# Antibody substitutions at a phenylalanine-centred site on a Rieske domain protein

A loop phenylalanine, surrounded in the starting model by side chains from both antibody chains, marks this site on a Rieske 2Fe-2S domain-containing protein from Mucilaginibacter. The binder is an antibody Fv. All structures and effects on binding are computed, not measured.

Target: MKGFTQIQGNIFVEPCKDCGERPVVEQQKGLFIVRCPKHDSHYQTKPGFVDINDWNLKNKVHTSLGATDTKPSKEAS

Starting design: VH: EVQLVESGGGLVQPGGSLRLSCAASGFDLDDYATHWVRQAPGKGLEWVGAISQEFDFLNYADSVKGRFTISADTSKNTAYLQMNSLRAEDTAVYYCARNDDEELGISLAYWGQGTLVTVSS VL: DIQMTQSPSSLSASVGDRVTITCRASQVIIDFLAWYQQKPGKAPKLLIYAYDKLASGVPSRFSGSGSGTDFTLTISSLQPEDFATYYCQQLSSTELTFGQGTKVEIK

Here is the predicted structure of the unmutated complex.
């Protein structure tokens, strides 16, 4: 079965750090991937159970570390 | 026909060890996640852990971490539950179960008959 | 991990009654929730997957609903063969926890 499951708005998830999209859940052979909905090259959790904590850790933008010399940015969660 | 058959249950003393087997037929165990679920007499179901060799996935319930190990031998199409440091509260019927790779996703569509483990002095 | 609390723990009902069993998660979960039926001496049987989808071969009198933390299994017209214990299971985290079960007895 192919397709993405939306993560309801009342569940906190970090947006994809590379494109800002809200992640989705993909099923593969009875396991789950939390992933960017647009780009296969952006972070995906390892196939397994739904691991929102892993997704959030890998996509958290650290303002004190992620603030680059190139652009100031306003953190959005 | 998809079948799962548990074996290896029996009586064991507290602190002892026991290995359960889940023999699969009608499918390749390496293509699916195999789950262990237990049920103490007169009590509810408790998820114990799961393995998927294809995706290098392994996880356990907190209640058994450090004491139980799930493994699989694809050449024998069999999964195992190694139980160490057994306690009275580990007394249960132990089931193995498999997900369905269609719309049912990770939900447990196929179950074995169960094997009884009794931990008693 | 996510705790699942079912209510009631048991109930008695007559054939033809509408029966409702609830399952409450300790935190908001994604809609990956299953319901199982178990009869004495048997392995559980999958009834509902993805909170509201009926498994193959399951009678249409069974239905699932809910969202967030609160999920419901409904039997629209209880039949004698529905005497069993029912379990929910959340599949939305890294531990796949069951509710404690609800025993349904026919009056």
């Amino acid at each position: 079965m192919k397709g993405f499951t939306q993560i309801q708005g009342n569940i906190f998830v970090e947006p994809c750090k590379d494109c800002g999209e809200r992640p989705v859940v993909e099923q593969q052979k009875g396991l789950f991937i939390v992933r960017c909905p647009k780009h296969d090259s952006h972070y995906q959790t390892k196939p397994g159970f739904v691991d929102i904590n892993d997704w959030n850790l890998k996509n958290k933008v650290h303002t004190s570390l992620g603030a680059t010399d190139t652009k100031p940015s306003k953190e959005a969660s | 026909e998809v079948q799962l058959v548990e074996s290896g249950g029996g009586l064991v003393q507290p602190g002892g060890s026991l290995r359960l087997s889940c023999a699969a037929s009608g499918f390749d165990l390496d293509d699916y996640a195999t789950h262990w679920v237990r049920q103490a007499p007169g009590k509810g179901l408790e998820w114990v852990g799961a393995i998927s060799q294809e995706f290098d996935f392994l996880n356990y319930a907190d209640s058994v971490k450090g004491r139980f190990t799930i493994s699989a031998d694809t050449s024998k199409n069999t999964a195992y539950l190694q139980m160490n440091s057994l306690r009275a509260e580990d007394t249960a019927v132990y089931y193995c179960a498999r997900n369905d790779d269609e719309e049912l996703g990770i939900s447990l569509a196929y179950w074995g008959q169960g094997t009884l483990v009794t931990v008693s002095s | 991990d996510i705790q699942m609390t079912q209510s009631p723990s048991s109930l008695s009902a007559s054939v033809g009654d509408r029966v409702t069993i609830t399952c409450r998660a300790s935190q908001v979960i994604i809609d990956f929730l299953a319901w199982y039926q178990q009869k004495p001496g048997k392995a559980p049987k999958l009834l509902i997957y993805a909170y509201d989808k009926l498994a193959s071969g399951v009678p249409s009198r069974f239905s699932g609903s809910g969202s967030g933390t609160d999920f419901t299994l409904t039997i629209s017209s209880l039949q004698p063969e529905d005497f069993a214990t029912y379990y929910c299971q959340q599949l939305s985290s890294t531990e796949l926890t069951f509710g404690q079960g609800t025993k349904v007895e026919i009056k």

Numbering is sequential along each chain. H: and L: denote heavy- and light-chain residues, and unprefixed residues belong to the target.

The phenylalanine, F49, initially packs against H:H35, H:W47, H:F57, H:I106 and L:L96. CDR-H2 meets K29, L31 and P47, while CDR-L1 meets I7, Q8, I11 and a hydrophobic patch formed by V25, F32 and V50. Each trial is compared with the parent, the best design up to that point.

## 1. H:A33S

H:A33, in CDR-H1, only grazes L31. Serine is predicted to be neutral here, and the parent stays. The light contact persists, and the added hydroxyl apparently finds no partner.

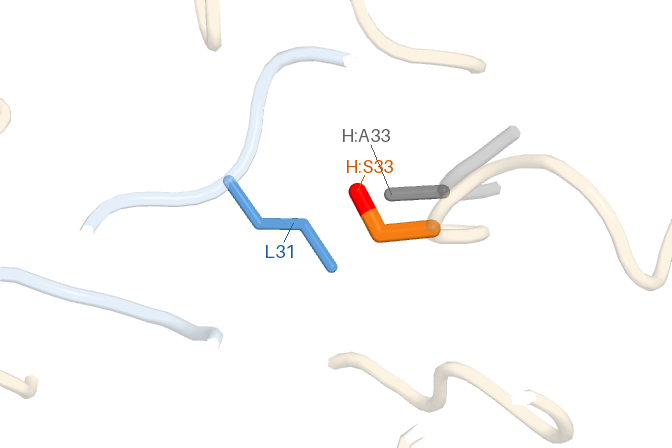
H:A33S beside L31, with the old side chain gray, the new one orange and target residues blue. Dashes in these pictures mark polar contacts in a single prediction; the discussion ignores those that don't recur across predictions.

## 2. H:F55Y

H:F55, in CDR-H2, packs against K29, L31 and P47. The substitution is predicted to be tolerated, without displacing the parent. Tyrosine loses the K29 contact but still covers L31 and P47, suggesting that either aromatic ring can serve.

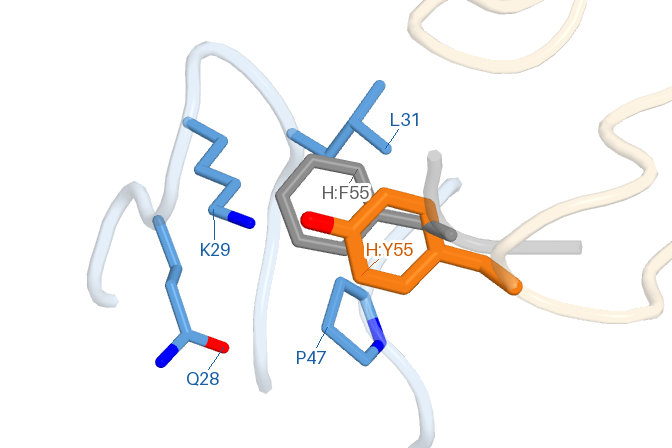
H:F55Y with Q28, K29, L31 and P47.

## 3. H:D56E

H:D56, in CDR-H2, has a backbone hydrogen bond to K46. Predicted binding is essentially unchanged with glutamate, so aspartate remains. The new residue makes no stable contact, which implies that the bond contributes little.

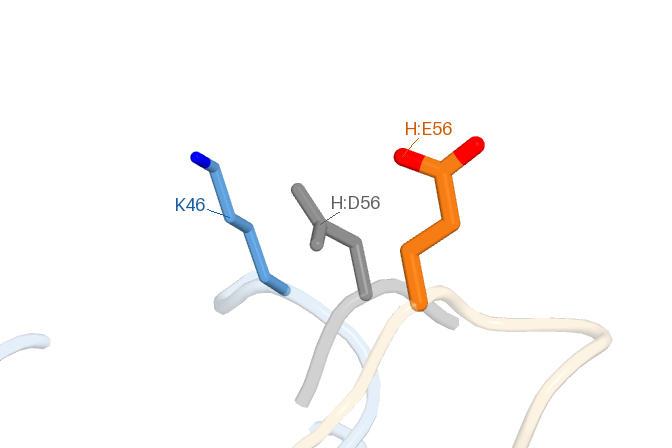
H:D56E near K46.

## 4. H:N99K/L:S92Y

H:N99, in CDR-H3, packs against G30, and L:S92, in CDR-L3, brushes V50. The pair is predicted to be strongly deleterious and is dropped. The variant cannot be placed reliably on the target. Both new side chains are larger and may crowd the interface, but their effects cannot be separated.

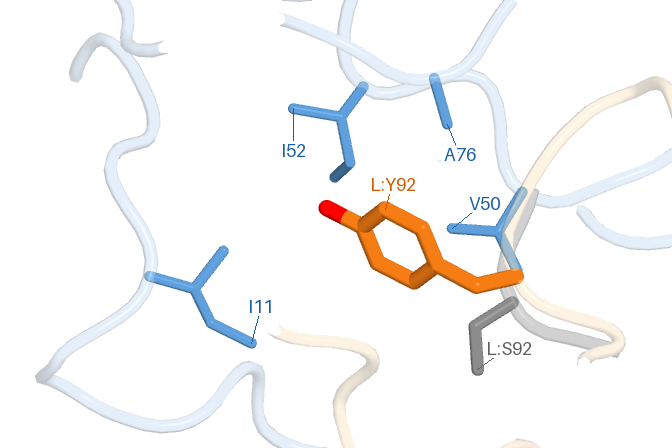
L:S92Y with I11, V50, I52 and A76.

## 5. H:D101F/H:G105A

Both positions lie in CDR-H3, where H:D101 lightly touches K29 and H:G105 lightly touches Q27 and G30. The combination is predicted to be neutral and is not retained. The phenylalanine finds no lasting contact, the alanine just reaches Q27, and L:V28 gains packing on N10. The added hydrophobic surface probably goes largely unburied.

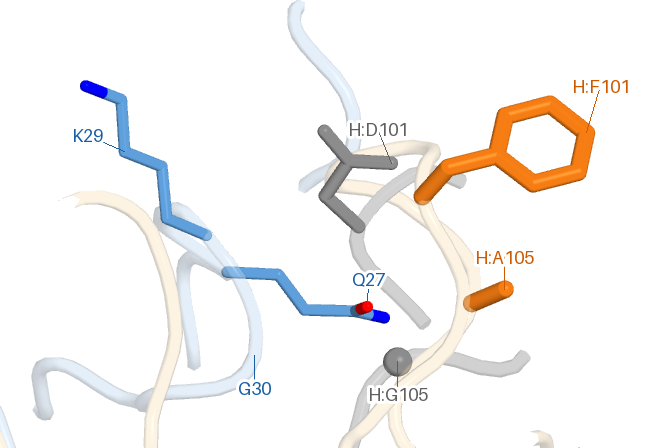
H:D101F/H:G105A with Q27, K29 and G30.

## 6. H:I106F/L:S92R

H:I106, in CDR-H3, packs against G30, F32 and F49, while L:S92 sits at the edge of V50. This variant is expected to be a weaker binder, so the parent stands. The phenylalanine keeps only F32, the arginine packs on I52, and L:T94 loses its contact with D51. A rigid ring may fit beside F49 less well than isoleucine, although the arginine could also be responsible.

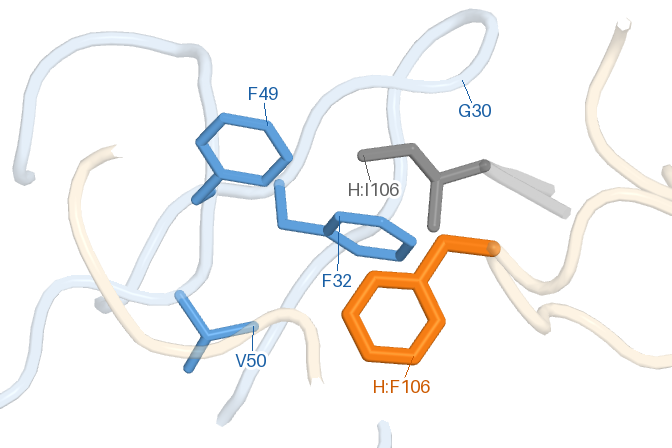
H:I106F with G30, F32, F49 and V50.

## 7. H:Y32H

H:Y32, in CDR-H1, has no persistent contact with the target. Histidine is predicted to be beneficial, and the variant becomes the parent. The new ring only skims K29, and the H:D56 backbone bond to K46 disappears. These contacts do not explain the gain.

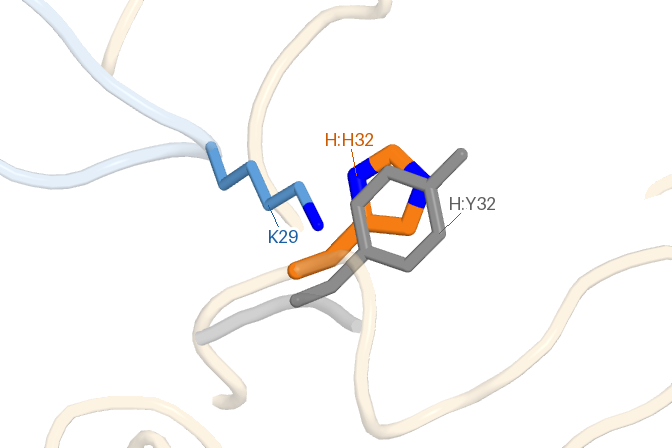
H:Y32H near K29.

## 8. H:A50G/H:I106K

H:A50, in CDR-H2, lightly touches F49, and H:I106 lies against G30, F32 and F49. Predicted binding is much weaker, and both substitutions are discarded. No dependable binding mode emerges. A charge between two target phenylalanines would be costly to bury, though the glycine may also loosen the structure around F49.

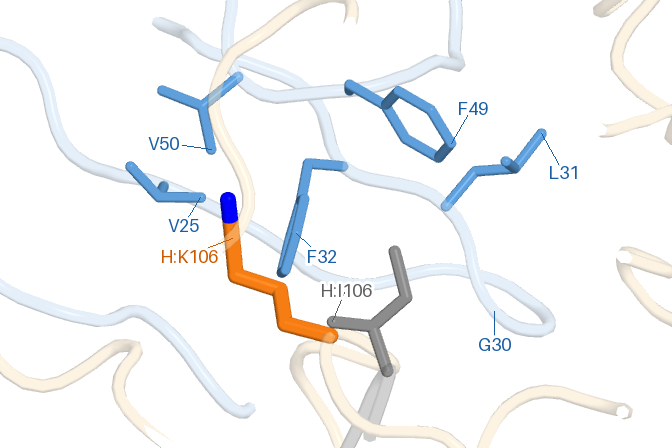
H:I106K, laid onto the parent's pose, with V25, G30, L31, F32, F49 and V50.

## 9. H:E54D/H:F55L/L:I30L/L:S92L

In CDR-H2, H:E54 packs on K29 and forms a salt bridge with it, while H:F55 covers K29, L31 and P47. L:I30, in CDR-L1, packs on I7, and L:S92 grazes V50. The set is expected to reduce affinity sharply and is rejected. Its orientation on the target is uncertain. Losing the H:F55 ring is one possible cause, but no substitution is isolated.

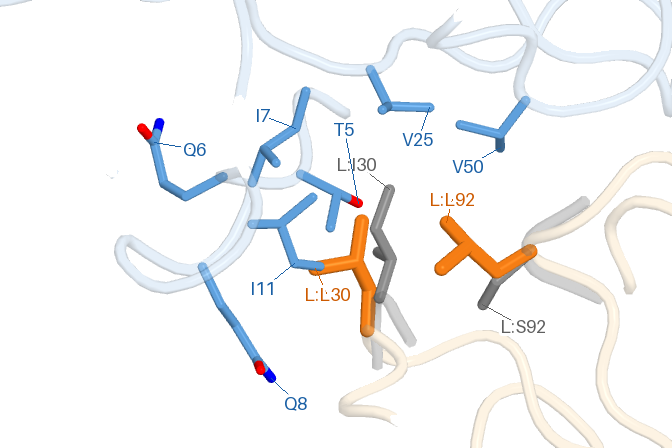
L:I30L/L:S92L with I7, Q8, I11, V25 and V50.

## 10. L:I30S

L:I30 rests against I7. Serine is predicted to be severely damaging, and isoleucine stays. The serine barely reaches I11. H:L104 gains packing on T5 but loses a backbone hydrogen bond to Q27, and L:T94 leaves D51. This single change suggests that CDR-L1 needs hydrophobic bulk here to seat against the target's aliphatic side chains.

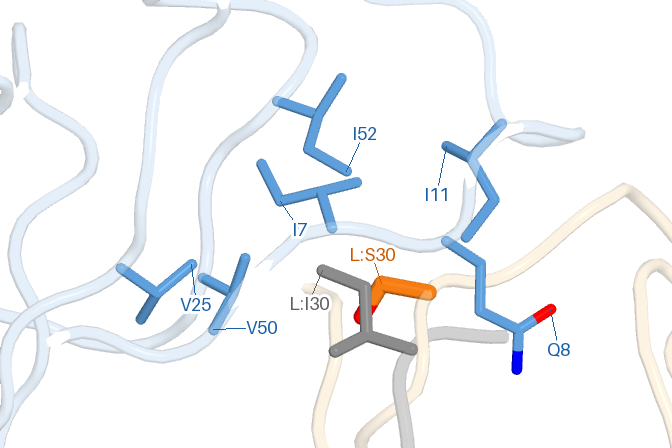
L:I30S with I7, Q8, I11, V25, V50 and I52.

## 11. H:N99D/L:F32H/L:S92E/L:L96V

H:N99 packs on G30, and L:F32, in CDR-L1, on T5, V25, F32 and V50. In CDR-L3, L:S92 brushes V50 and L:L96 packs on F49. The variant is expected to be a far weaker binder and is set aside. It yields no trustworthy complex. Two new acids, a more polar ring and a shorter side chain at F49 could each disturb this largely nonpolar surface.

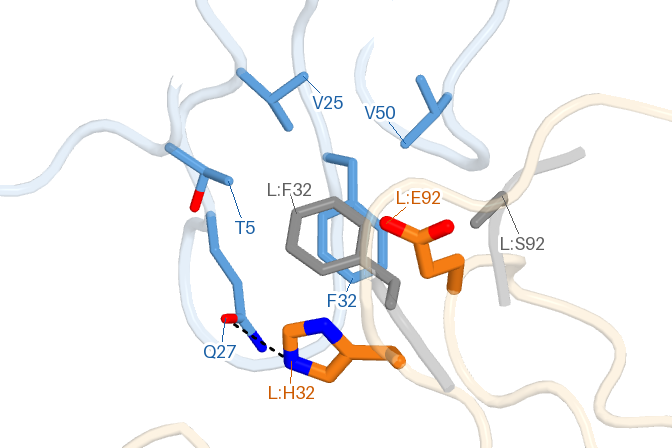
L:F32H/L:S92E with T5, V25, Q27, F32 and V50.

## 12. H:S52Q/H:E103Y

H:S52, in CDR-H2, packs on L31, and H:E103, in CDR-H3, makes marginal contact with Q27. The pair is expected to enhance affinity and is carried forward.

Each new side chain keeps its predecessor's contact, so the visible changes lie elsewhere. H:A33 gains a backbone-to-backbone hydrogen bond with K29 and packs on G30, and L:L91 packs on F32. The H:L104 bond to Q27 is lost, as is packing of H:I106 on G30 and L:T94 on D51. The Fv may settle more favorably around the K29 turn, but neither substitution can be credited alone.

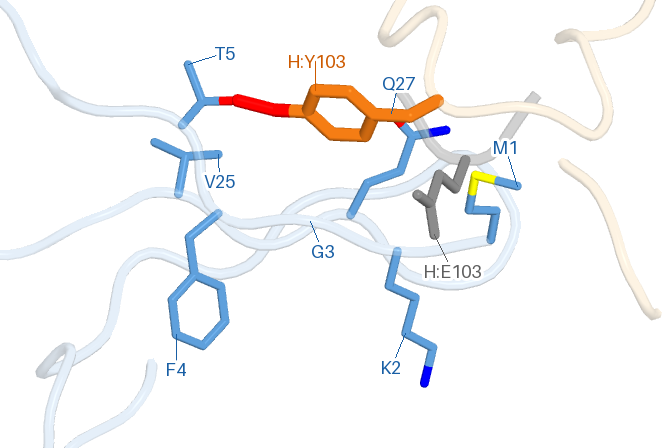
H:E103Y with F4, T5, V25 and Q27.

## 13. H:F55N

H:F55 now spans Q28, K29, L31 and P47. Asparagine is predicted to be deleterious and is not adopted. It retains only L31 and P47, and L:L91 loses F32 and F49, although the H:L104 bond to Q27 and the L:T94 contact with D51 return. Since tyrosine is tolerated, a broad aromatic face is probably what this position needs.

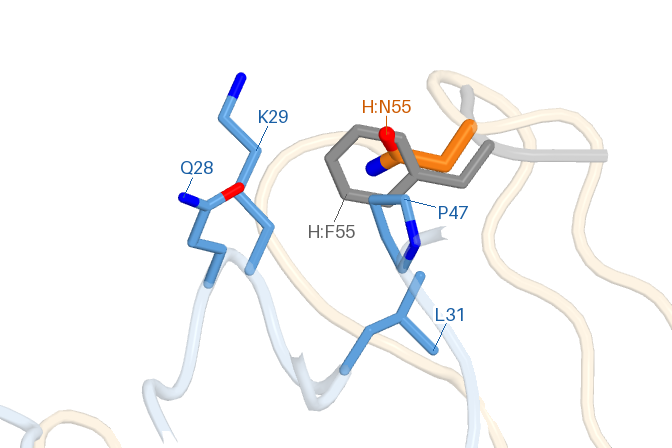
H:F55N with Q28, K29, L31 and P47.

## 14. H:A33Y/H:Y103F/L:F32L/L:L96F

H:A33 bonds to the K29 backbone and packs on G30, while L:F32 contacts T5, V25, F32 and V50. H:Y103 and L:L96 lightly touch Q27 and F49, respectively. Predicted binding is far weaker, leaving the parent in place. The modelled complex is unreliable. Tyrosine may be too large for a close backbone approach that accepts alanine or serine, and losing the L:F32 ring may also contribute.

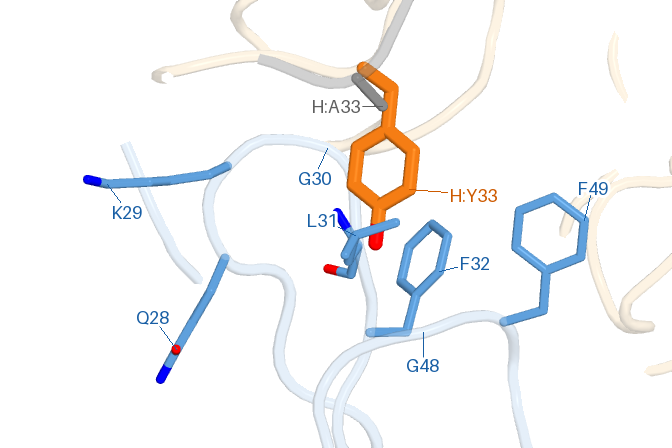
H:A33Y, laid onto the parent's pose, with Q28, K29, G30, L31, F32 and F49.

## 15. H:G105S/L:I30L

H:G105 skims Q27 and F32, and L:I30 now packs on I11, V50 and I52. The pair is predicted to be tolerated, with no clear gain, and is not kept. The serine forms a backbone hydrogen bond to Q27, and the leucine packs on I7 and I11. H:L104 and H:I106 gain packing, while L:L91 loses F32 and F49. Leucine appears to supply the bulk that serine lacks at L:30, so it is unlikely to explain trial 9 alone.

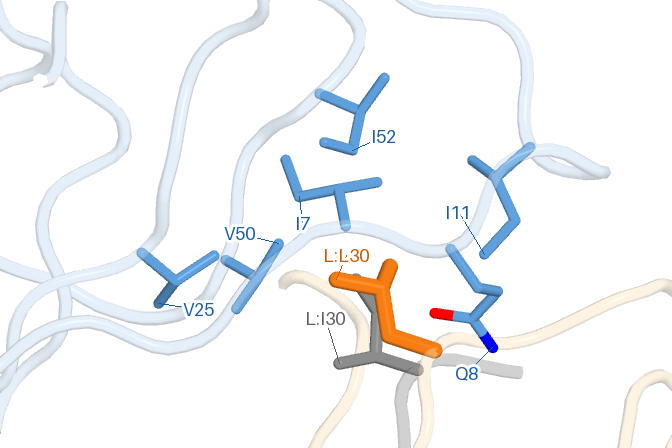
L:I30L with I7, Q8, I11, V25, V50 and I52.

## 16. H:E54D/L:I29R/L:D31N/L:T94S

H:E54 packs on K29 and forms a salt bridge with it. In CDR-L1, L:I29 hydrogen-bonds to Q8 through its backbone, and L:D31 also bonds to Q8. L:T94, in CDR-L3, grazes F49. The set is predicted to be advantageous and defines the new parent.

The aspartate keeps the salt bridge without the packing, both Q8 bonds survive, the asparagine adds packing on Q8, and the serine still grazes F49. H:Q52 now packs on K29, and H:D101 bonds to Q27 and the K29 backbone. An H:D31 salt bridge to K29 and the L:I30 contact with I11 are lost. A better polar fit around Q8 and the K29 turn may account for the gain, which belongs to the set as a whole.

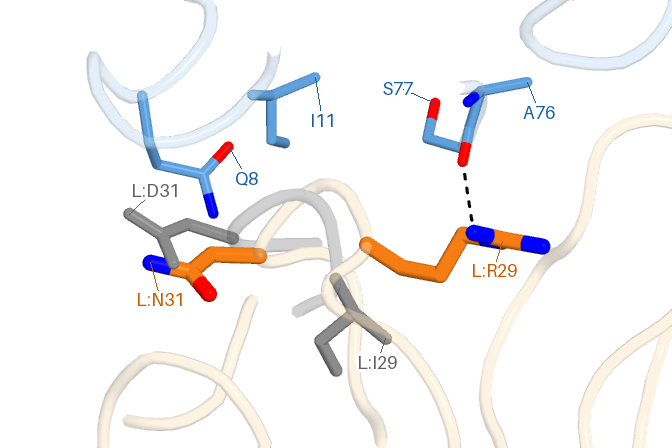
L:I29R/L:D31N with Q8, I11, A76 and S77.

## 17. H:G105S/H:L108F

In CDR-H3, H:G105 has a backbone hydrogen bond to Q27, and H:L108 makes no regular target contact. Predicted binding is about the same, so the parent is retained. The serine only brushes Q27 and F32, and the phenylalanine stays out of contact. H:N99 trades packing on G30 for a bond to Q27, H:D101 now bonds to Q27 through its backbone and releases the K29 backbone, and H:A33 packs on L31. The loop seems to exchange contacts of similar value.

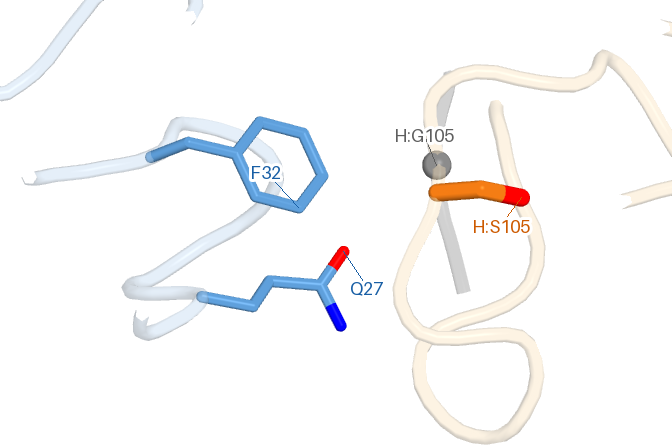
H:G105S with Q27 and F32.

## The resulting design

The best design comes from trial 16 and carries H:Y32H/H:S52Q/H:E54D/H:E103Y/L:I29R/L:D31N/L:T94S. It is expected to be a much stronger binder than the starting Fv, and its interface is modelled with confidence.

Final design: VH: EVQLVESGGGLVQPGGSLRLSCAASGFDLDDHATHWVRQAPGKGLEWVGAIQQDFDFLNYADSVKGRFTISADTSKNTAYLQMNSLRAEDTAVYYCARNDDEYLGISLAYWGQGTLVTVSS VL: DIQMTQSPSSLSASVGDRVTITCRASQVRINFLAWYQQKPGKAPKLLIYAYDKLASGVPSRFSGSGSGTDFTLTISSLQPEDFATYYCQQLSSSELTFGQGTKVEIK

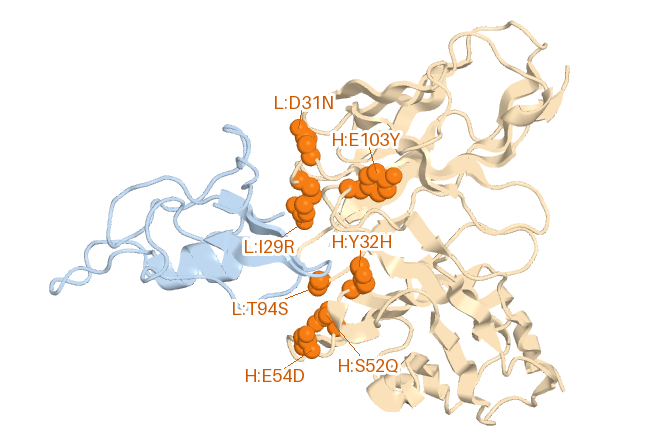
The final complex, with the target pale blue, the binder pale orange and side chains that differ from the start as orange spheres.

## What the predictions favor

The predictions favor a preserved hydrophobic core. H:H35, H:W47, H:F57, H:I106 and L:L91 enclose F49, and L:F32 covers V25, F32 and V50. The clearest preferences are for an aromatic ring at H:55, over L31 and P47, and a large aliphatic side chain at L:30.

Around this core, the favored design pairs an acid at H:54 with K29 and keeps H:33 small against the K29 backbone and G30. H:D101 and the H:105 backbone hydrogen-bond to Q27, while L:N31 and the L:29 backbone engage Q8.

Small polar residues at H:55 and L:30 are best avoided. Charges at H:99 or H:106, bulk at H:33, larger residues at L:92 and replacement of L:F32 also warrant caution, although each appears only in combinations predicted to weaken binding.